Side-chain substitutions in a minibinder against the protease Prp

The target is the ribosomal-processing cysteine protease Prp from Paenibacillus: MITVTLTRNGSDRRIVKFEVSGHANYAKRGQDIVCAGVSAVTVGTVNSIEAVAGVNLPYSIRDGWVSSDIPTQADSSVDERVQLLLESMAVMIGSIQETYGKYVTIQEQFVQ

The starting design is a 94-residue minibinder: NSNFSYYAYHGTTSQKIAFILLQLLRRRFARALREHGREDVEELVEEIAEFLFFNYDDEDVDEKFEEFLREKFGDDEELVEELMKTMRLLFLFQ

Predicted complex (target, then binder):
Amino acid sequence: MITVTLTRNGSDRRIVKFEVSGHANYAKRGQDIVCAGVSAVTVGTVNSIEAVAGVNLPYSIRDGWVSSDIPTQADSSVDERVQLLLESMAVMIGSIQETYGKYVTIQEQFVQ
Amino acid sequence: NSNFSYYAYHGTTSQKIAFILLQLLRRRFARALREHGREDVEELVEEIAEFLFFNYDDEDVDEKFEEFLREKFGDDEELVEELMKTMRLLFLFQ
């Protein structure tokens, strides 16, 4: 199962981190369309944040795990664009989960 | 284009998935090359994408890619590390 976790600030609900972890359970390496879809949404969102908001998100990656801390941007309009694109990512992953919920789940957690 | 573009339409499912993911990663590779002062970015991105497309299924792709990068970029350890990190996104969750 692939697990997508959004960490939000408990006071304003802003996304402060995302993590994607796990492995899709599929028959053959490279033929898992659920894995490909999640990867495309995730990498595509990072690309969009860079191209449209001008923000290069930091990220860490290791086997079966990627995470990005989402720094607050000094320019509030830039910060709003970053948040909008991350909310869009959450919607897209949620759409994949509707059909493929045995292989993909998205969840939230909150910090203070 | 030649062999690479052909597989976008006529390849196996595995080749088509690899092609789509590599198209998304081109922007990430280009950013790393620009940040490290490379000027032939489009040509270099094409060489990297082609290499990975034809080697992604090899068990030793990490070692092969690192050797390929060190041959092209010599002692720029930070660039090699960043390009290796970008390549790992290709295999995310597989």

The site centres on a helical stretch of the target that includes Ala36, Ala40, Val43, Asn47 and Glu50. Nearby are strands carrying Val20, Ile61 and Val66, and a loop containing Gly30 and Gln31. The binder meets this surface with its second helix, fifth helix and C-terminal tail.

Nothing here comes from experiment: every structure and every effect on binding is a prediction. Each round tests a substitution in the baseline, the best design so far, which changes only when a variant improves on it.

Round 1 tests L89W in the binder's fifth helix, where Leu89 rests against the target's Tyr59 and Ile61. Set against the target, the variant shows a large gain in predicted affinity. Trp89 keeps both partners, reaches the target's Thr42, Val43 and Val66, and hydrogen-bonds to Tyr59. The broad indole probably fills space between the target's helix and strands that leucine leaves open. The binder's Thr13, Leu21 and Leu24 also gain contacts, and L89W joins the baseline.

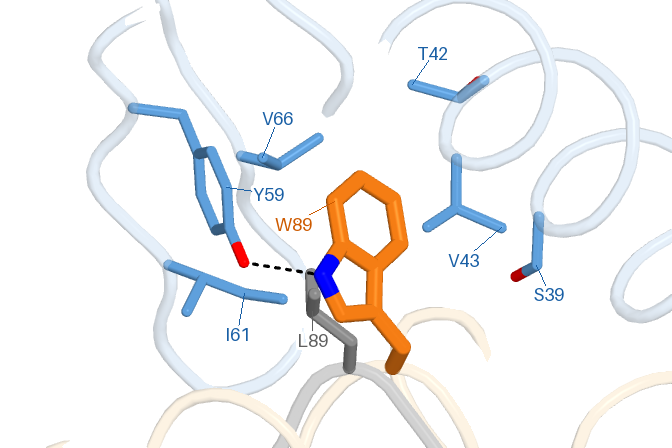
L89W with the target's Ser39, Thr42, Val43, Tyr59, Ile61 and Val66; in close-ups the old side chain is gray, the new one orange and the target's residues blue. Here and below, any dashes link polar atoms that lie close in one sampled model; the discussion ignores those that don't recur across predictions.

Round 2 tries R27F in the second helix, where Arg27 touches the target's Asn47. The modelled interface binds about as well as before. Phe27 lies against the target's Asn47, Glu50 and Ala51, but this wider contact appears to add little, and arginine stays.

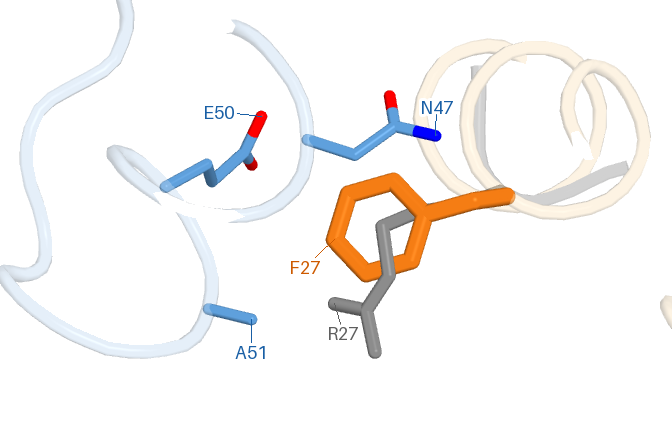
R27F with the target's Asn47, Glu50 and Ala51.

Round 3 makes S14H, early in the same helix. Ser14 hydrogen-bonds to the backbone of the target's Gly30. Relative to the baseline, predicted binding deteriorates. His14 touches Gly30 without that bond, and the binder's Gln94 loses its packing against the same glycine. A small hydroxyl probably fits this close approach to the loop better than a ring does.

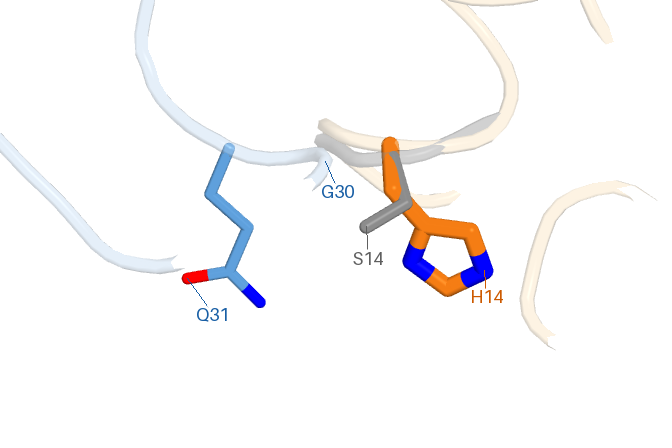
S14H with the target's Gly30 and Gln31.

Round 4 brings I17N, replacing a second-helix isoleucine that contacts the target's Gln31, Ile33 and Ala36. The variant behaves in the model much like the baseline. Asn17 keeps Ala36 and hydrogen-bonds to the backbone of the target's Gly30. The polar contact may offset the lost packing, and with no net benefit Ile17 remains.

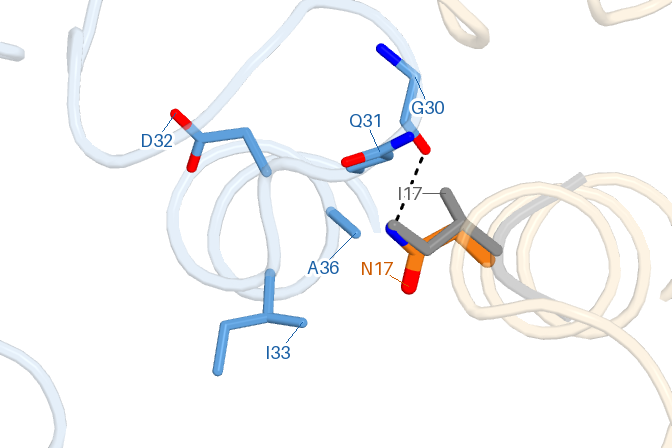
I17N with the target's Gly30 to Ile33 and Ala36.

Round 5 is R31K, farther along that helix. Arg31 forms a salt bridge with the target's Glu50 and a hydrogen bond with its Asn56. The substitution seems to leave predicted affinity intact. Lys31 touches Glu50 but makes neither bond, suggesting that they are dispensable as long as a long, positive side chain remains. The baseline keeps arginine.

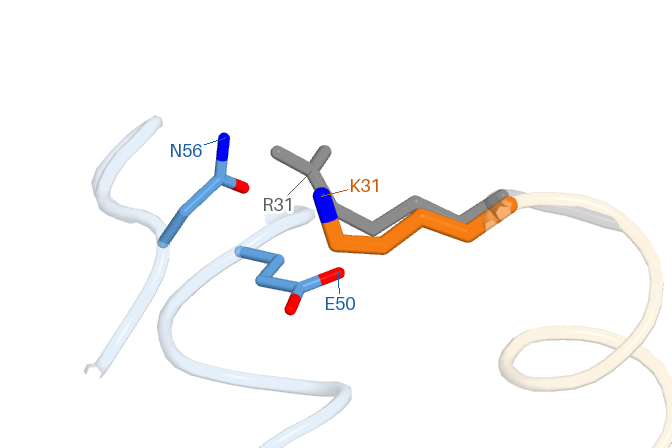
R31K with the target's Glu50 and Asn56.

Round 6 moves to the tail with L92V. Leu92 contacts the target's Ile61, Gly64, Trp65 and Val66, and shares a backbone hydrogen bond with Gly64. This variant shows a gain in computed affinity. Val92 retains Ile61, Val66 and the backbone bond. Elsewhere, the binder's Phe93 reaches the target's Val66, while its Tyr56 and Trp89 gain hydrogen bonds to the target's Gly30 and Ser39, respectively. Valine is compact and favors an extended backbone, so it may seat the tail better along the strand. The baseline now carries L89W and L92V.

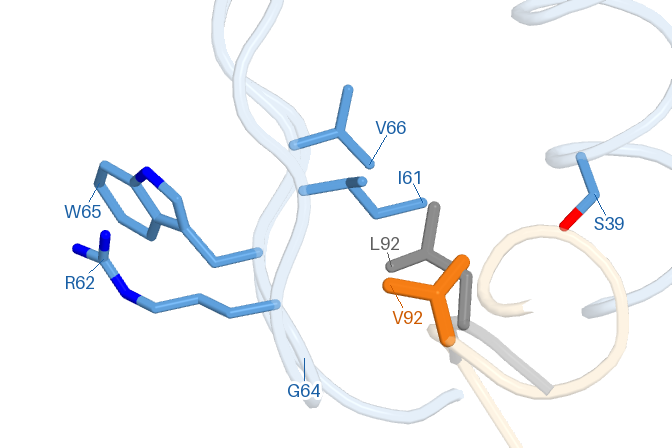
L92V with the target's Ser39, Ile61, Arg62 and Gly64 to Val66.

Round 7 tests R27Y. In the present baseline, Arg27 touches the target's Asn47 and Ala51 and forms a salt bridge with Glu50. The interface is predicted to bind no differently. Tyr27 lies against the same residues without the charge pairing, which suggests that the salt bridge is not essential. Tyrosine is not adopted.

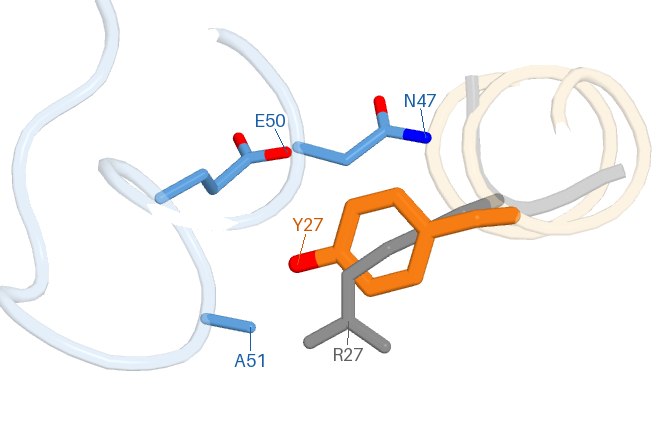
R27Y with the target's Asn47, Glu50 and Ala51.

Round 8 tries L25A in the second helix, where Leu25 sits against the target's Val43. Compared with the baseline, modelled binding falls sharply. Ala25 has no lasting contact with the target, and the binder's Thr13, Ile17 and Leu21 each lose a partner, although Trp89 gains contacts. A methyl group is probably too short to reach Val43 and support the helix in its position.

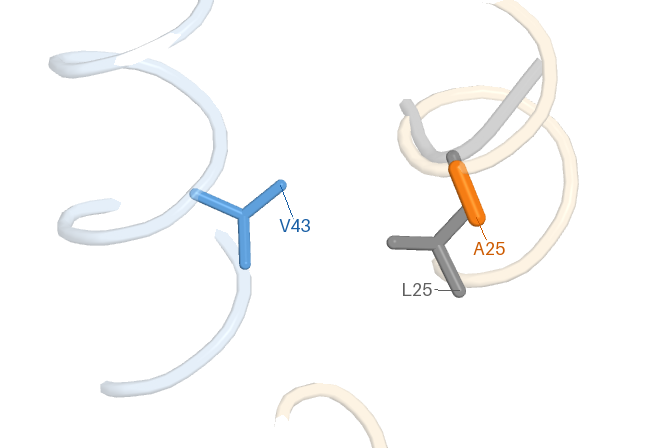
L25A with the target's Val43.

Round 9 replaces the same leucine, still against the target's Val43, through L25F. The variant is predicted to be a badly compromised binder. Phe25 does reach Val43, yet the binder's Thr13 loses the target's Gln31, and Ile17 loses the target's Ile33 and Ala36. Both a smaller and a larger residue thus loosen the same end of the helix, so leucine's size and shape probably set how the helix sits.

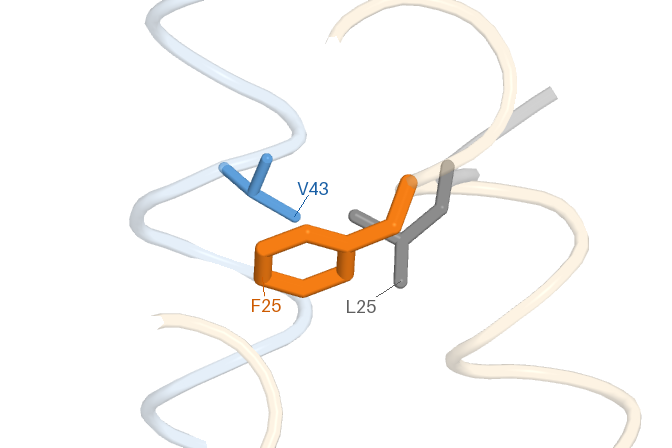
L25F with the target's Val43.

Round 10 makes R28Y in the second helix. Arg28 lies along the target's Val43 and Val46, hydrogen-bonds to Asn47 and forms a salt bridge with Glu50. The change seems to diminish predicted affinity greatly. Tyr28 touches both valines and Asn47 but makes neither polar bond, and the binder's Arg31 loses its own bridge to Glu50. Arginine probably suits this spot because its stem covers a nonpolar patch while its tip reaches the acid beyond.

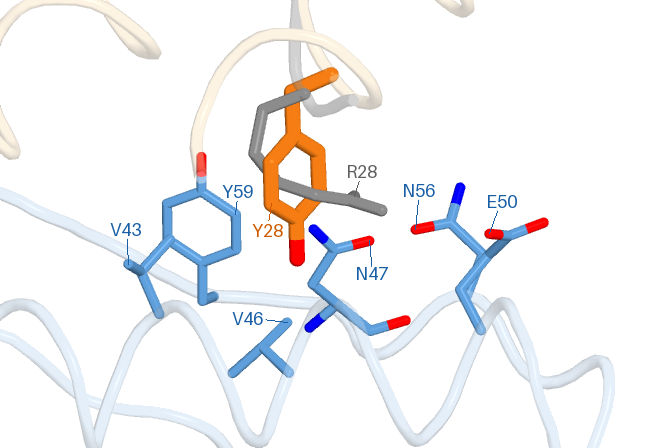
R28Y with the target's Val43, Val46, Asn47, Glu50, Asn56 and Tyr59.

Round 11 repeats R27F on the present baseline, where Arg27 contacts the target's Asn47 and Ala51 and pairs with Glu50. There is essentially no change in computed affinity. Phe27 again lies against Asn47, Glu50 and Ala51, so a ring appears to serve about as well as arginine, with or without its hydroxyl. Arg27 stays.

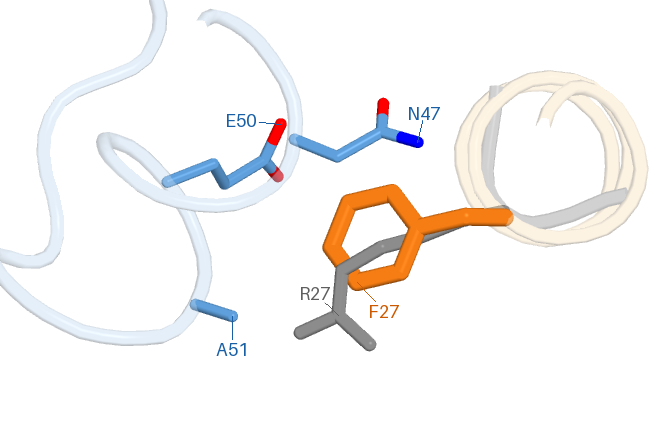
R27F with the target's Asn47, Glu50 and Ala51.

Round 12 introduces L21P in the middle of the second helix, where Leu21 covers the target's Ala36, Ser39 and Ala40. The modelled interface binds far worse. Pro21 keeps only Ala36, and the binder's Thr13, Ile17 and Tyr56 lose interactions too. Proline has less reach and lacks the backbone NH that a helix uses for hydrogen bonding, so lost packing and a distorted helix may both contribute.

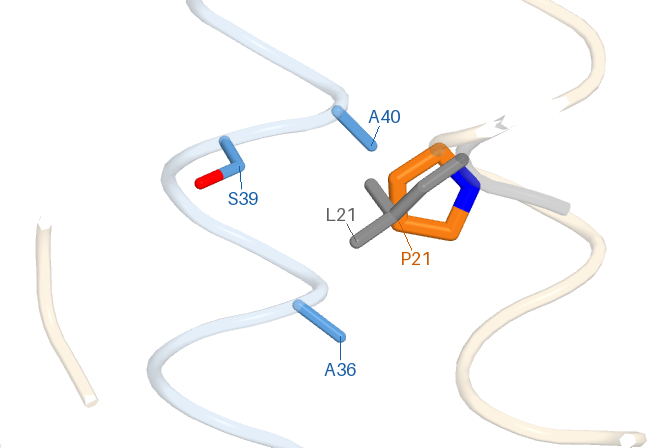
L21P with the target's Ala36, Ser39 and Ala40.

Round 13 tests F91Q at the end of the fifth helix, where Phe91 leans on the target's Arg29. Predicted binding holds at about the baseline level. Gln91 hydrogen-bonds to Arg29 instead, with a mix of gains and losses elsewhere. Arginine can partner either an aromatic ring or an amide, which may explain the even trade. Phe91 is retained.

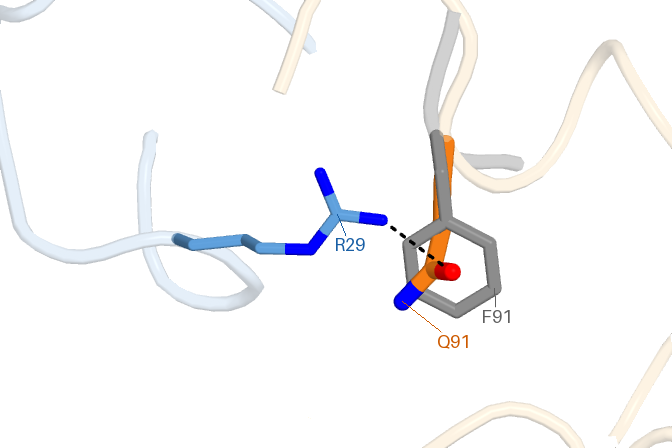
F91Q with the target's Arg29.

Round 14 is R27K, again replacing the arginine that meets the target's Asn47, Glu50 and Ala51. The variant behaves as a binder equivalent to the baseline in the model. Lys27 forms no persistent contact with the target, so the contacts at this position probably contribute little. The baseline is unchanged.

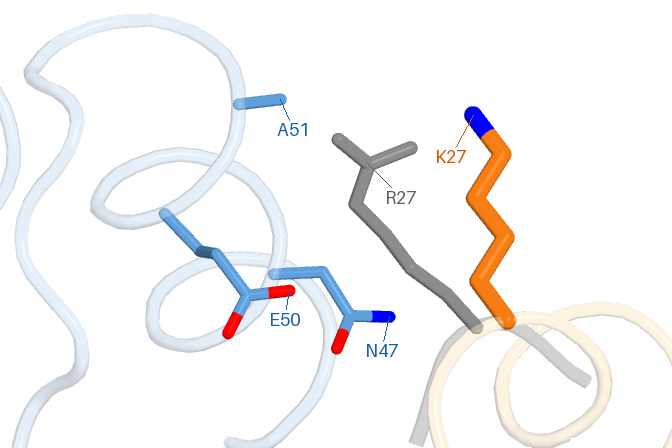
R27K with the target's Asn47, Glu50 and Ala51.

Round 15 uses R27E to reverse the charge of that arginine, a salt-bridge partner of the target's Glu50. The substitution appears to preserve computed affinity. Glu27 makes no sustained contact and can presumably point into solvent, away from the like charge. Aromatic, basic and acidic residues all fare alike here, and arginine remains.

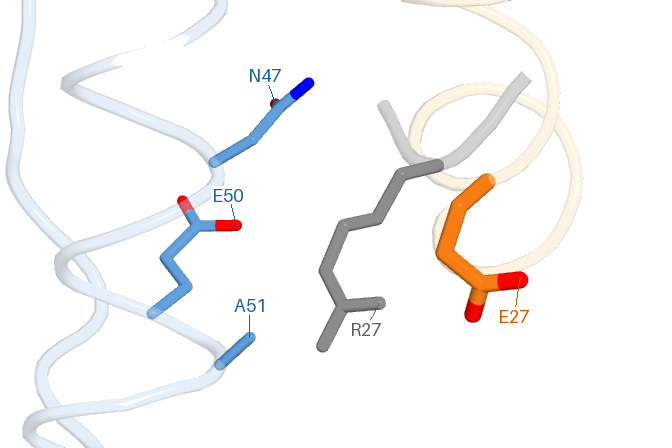
R27E with the target's Asn47, Glu50 and Ala51.

Round 16 tries V92P in the tail. Val92 contacts the target's Ile61 and Val66 and shares a backbone hydrogen bond with Gly64. The variant shows a large loss in predicted affinity. Pro92 still has a backbone bond to Gly64, but leaves Ile61 and Val66 for the target's Ser39, and the binder's Thr13 and Ile17 lose contacts. Leucine and valine both reach the hydrophobic strand residues, whereas proline's constrained ring probably steers the tail away from them.

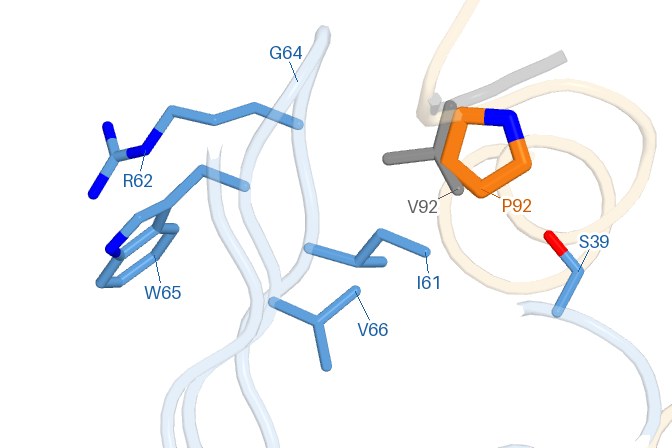
V92P with the target's Ser39, Ile61, Arg62 and Gly64 to Val66.

Round 17 changes the next tail residue with F93R. Phe93 nestles among the target's Ile2, Val20, Cys35, Val38 and Val66, and its backbone hydrogen-bonds to that of the target's Ala24. Against the baseline, modelled binding deteriorates steeply. Arg93 merely grazes the target's His23. The pocket is largely nonpolar and burying a charge is costly, so the likely cause is the loss of a hydrophobic anchor.

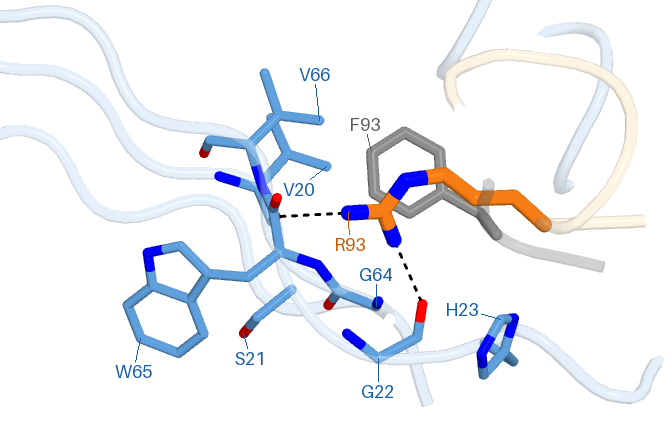
F93R with the target's Val20 to His23 and Gly64 to Val66.

Round 18 tests R28E, replacing the arginine that spans the target's Val43, Val46, Asn47 and Glu50. The variant is predicted to be a weaker binder. Glu28 only brushes the target's Val46, Asn47 and Tyr59, and the binder's Arg31 loses its bonds to Glu50 and Asn56. Like tyrosine, glutamate cannot form a salt bridge with Glu50, which probably matters in both cases. The contacts do not explain why tyrosine costs more.

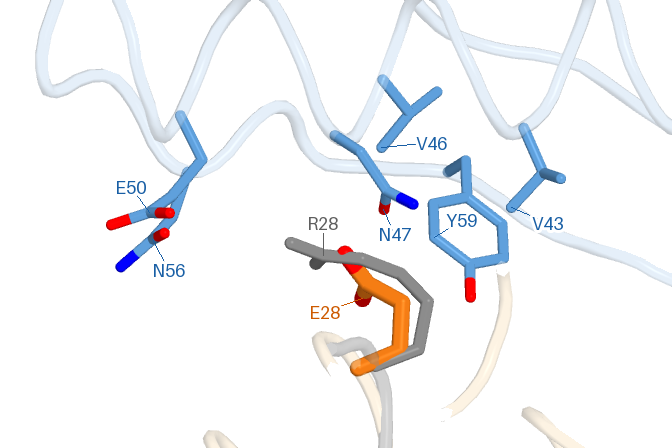
R28E with the target's Val43, Val46, Asn47, Glu50, Asn56 and Tyr59.

The best design overall is the one from round 6, carrying L89W and L92V. It is predicted to bind far better than the start, with a confidently modelled interface. Its sequence is: NSNFSYYAYHGTTSQKIAFILLQLLRRRFARALREHGREDVEELVEEIAEFLFFNYDDEDVDEKFEEFLREKFGDDEELVEELMKTMRWLFVFQ

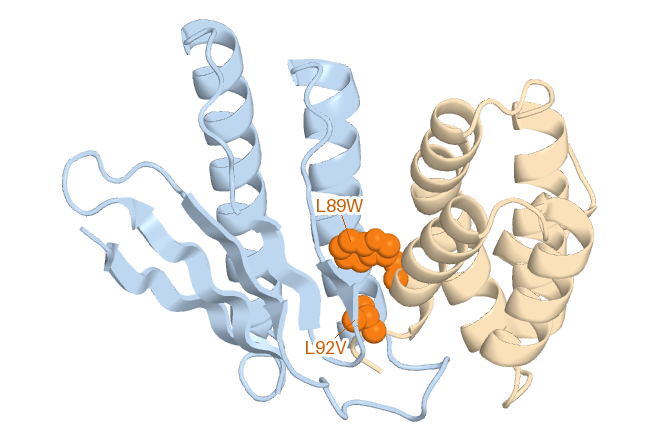
The final complex, with the target pale blue, the binder pale orange and the side chains that differ from the start as orange spheres.

For this target, the predictions favor well-fitted hydrophobic side chains at the heart of the interface. Binder position 89 does better with tryptophan than leucine, spanning the target's helix and strands. Position 92 favors compact valine against the target's Ile61 and Val66, and position 93 favors phenylalanine in the nonpolar pocket around the target's Val20 and Val38. On the second helix, leucines at 21 and 25 cover the target's Ala36, Ala40 and Val43.

Among polar residues, the predictions favor arginine at binder position 28, reaching across to the target's Glu50, and serine at 14, beside the target's Gly30. Position 27 accepts every replacement tried, and asparagine at 17, lysine at 31 and glutamine at 91 make little predicted difference, so even a salt bridge does not by itself mark a residue as important. The substitutions to avoid, by these predictions, are histidine at 14, proline at 21 or 92, alanine or phenylalanine at 25, tyrosine or glutamate at 28, and arginine at 93.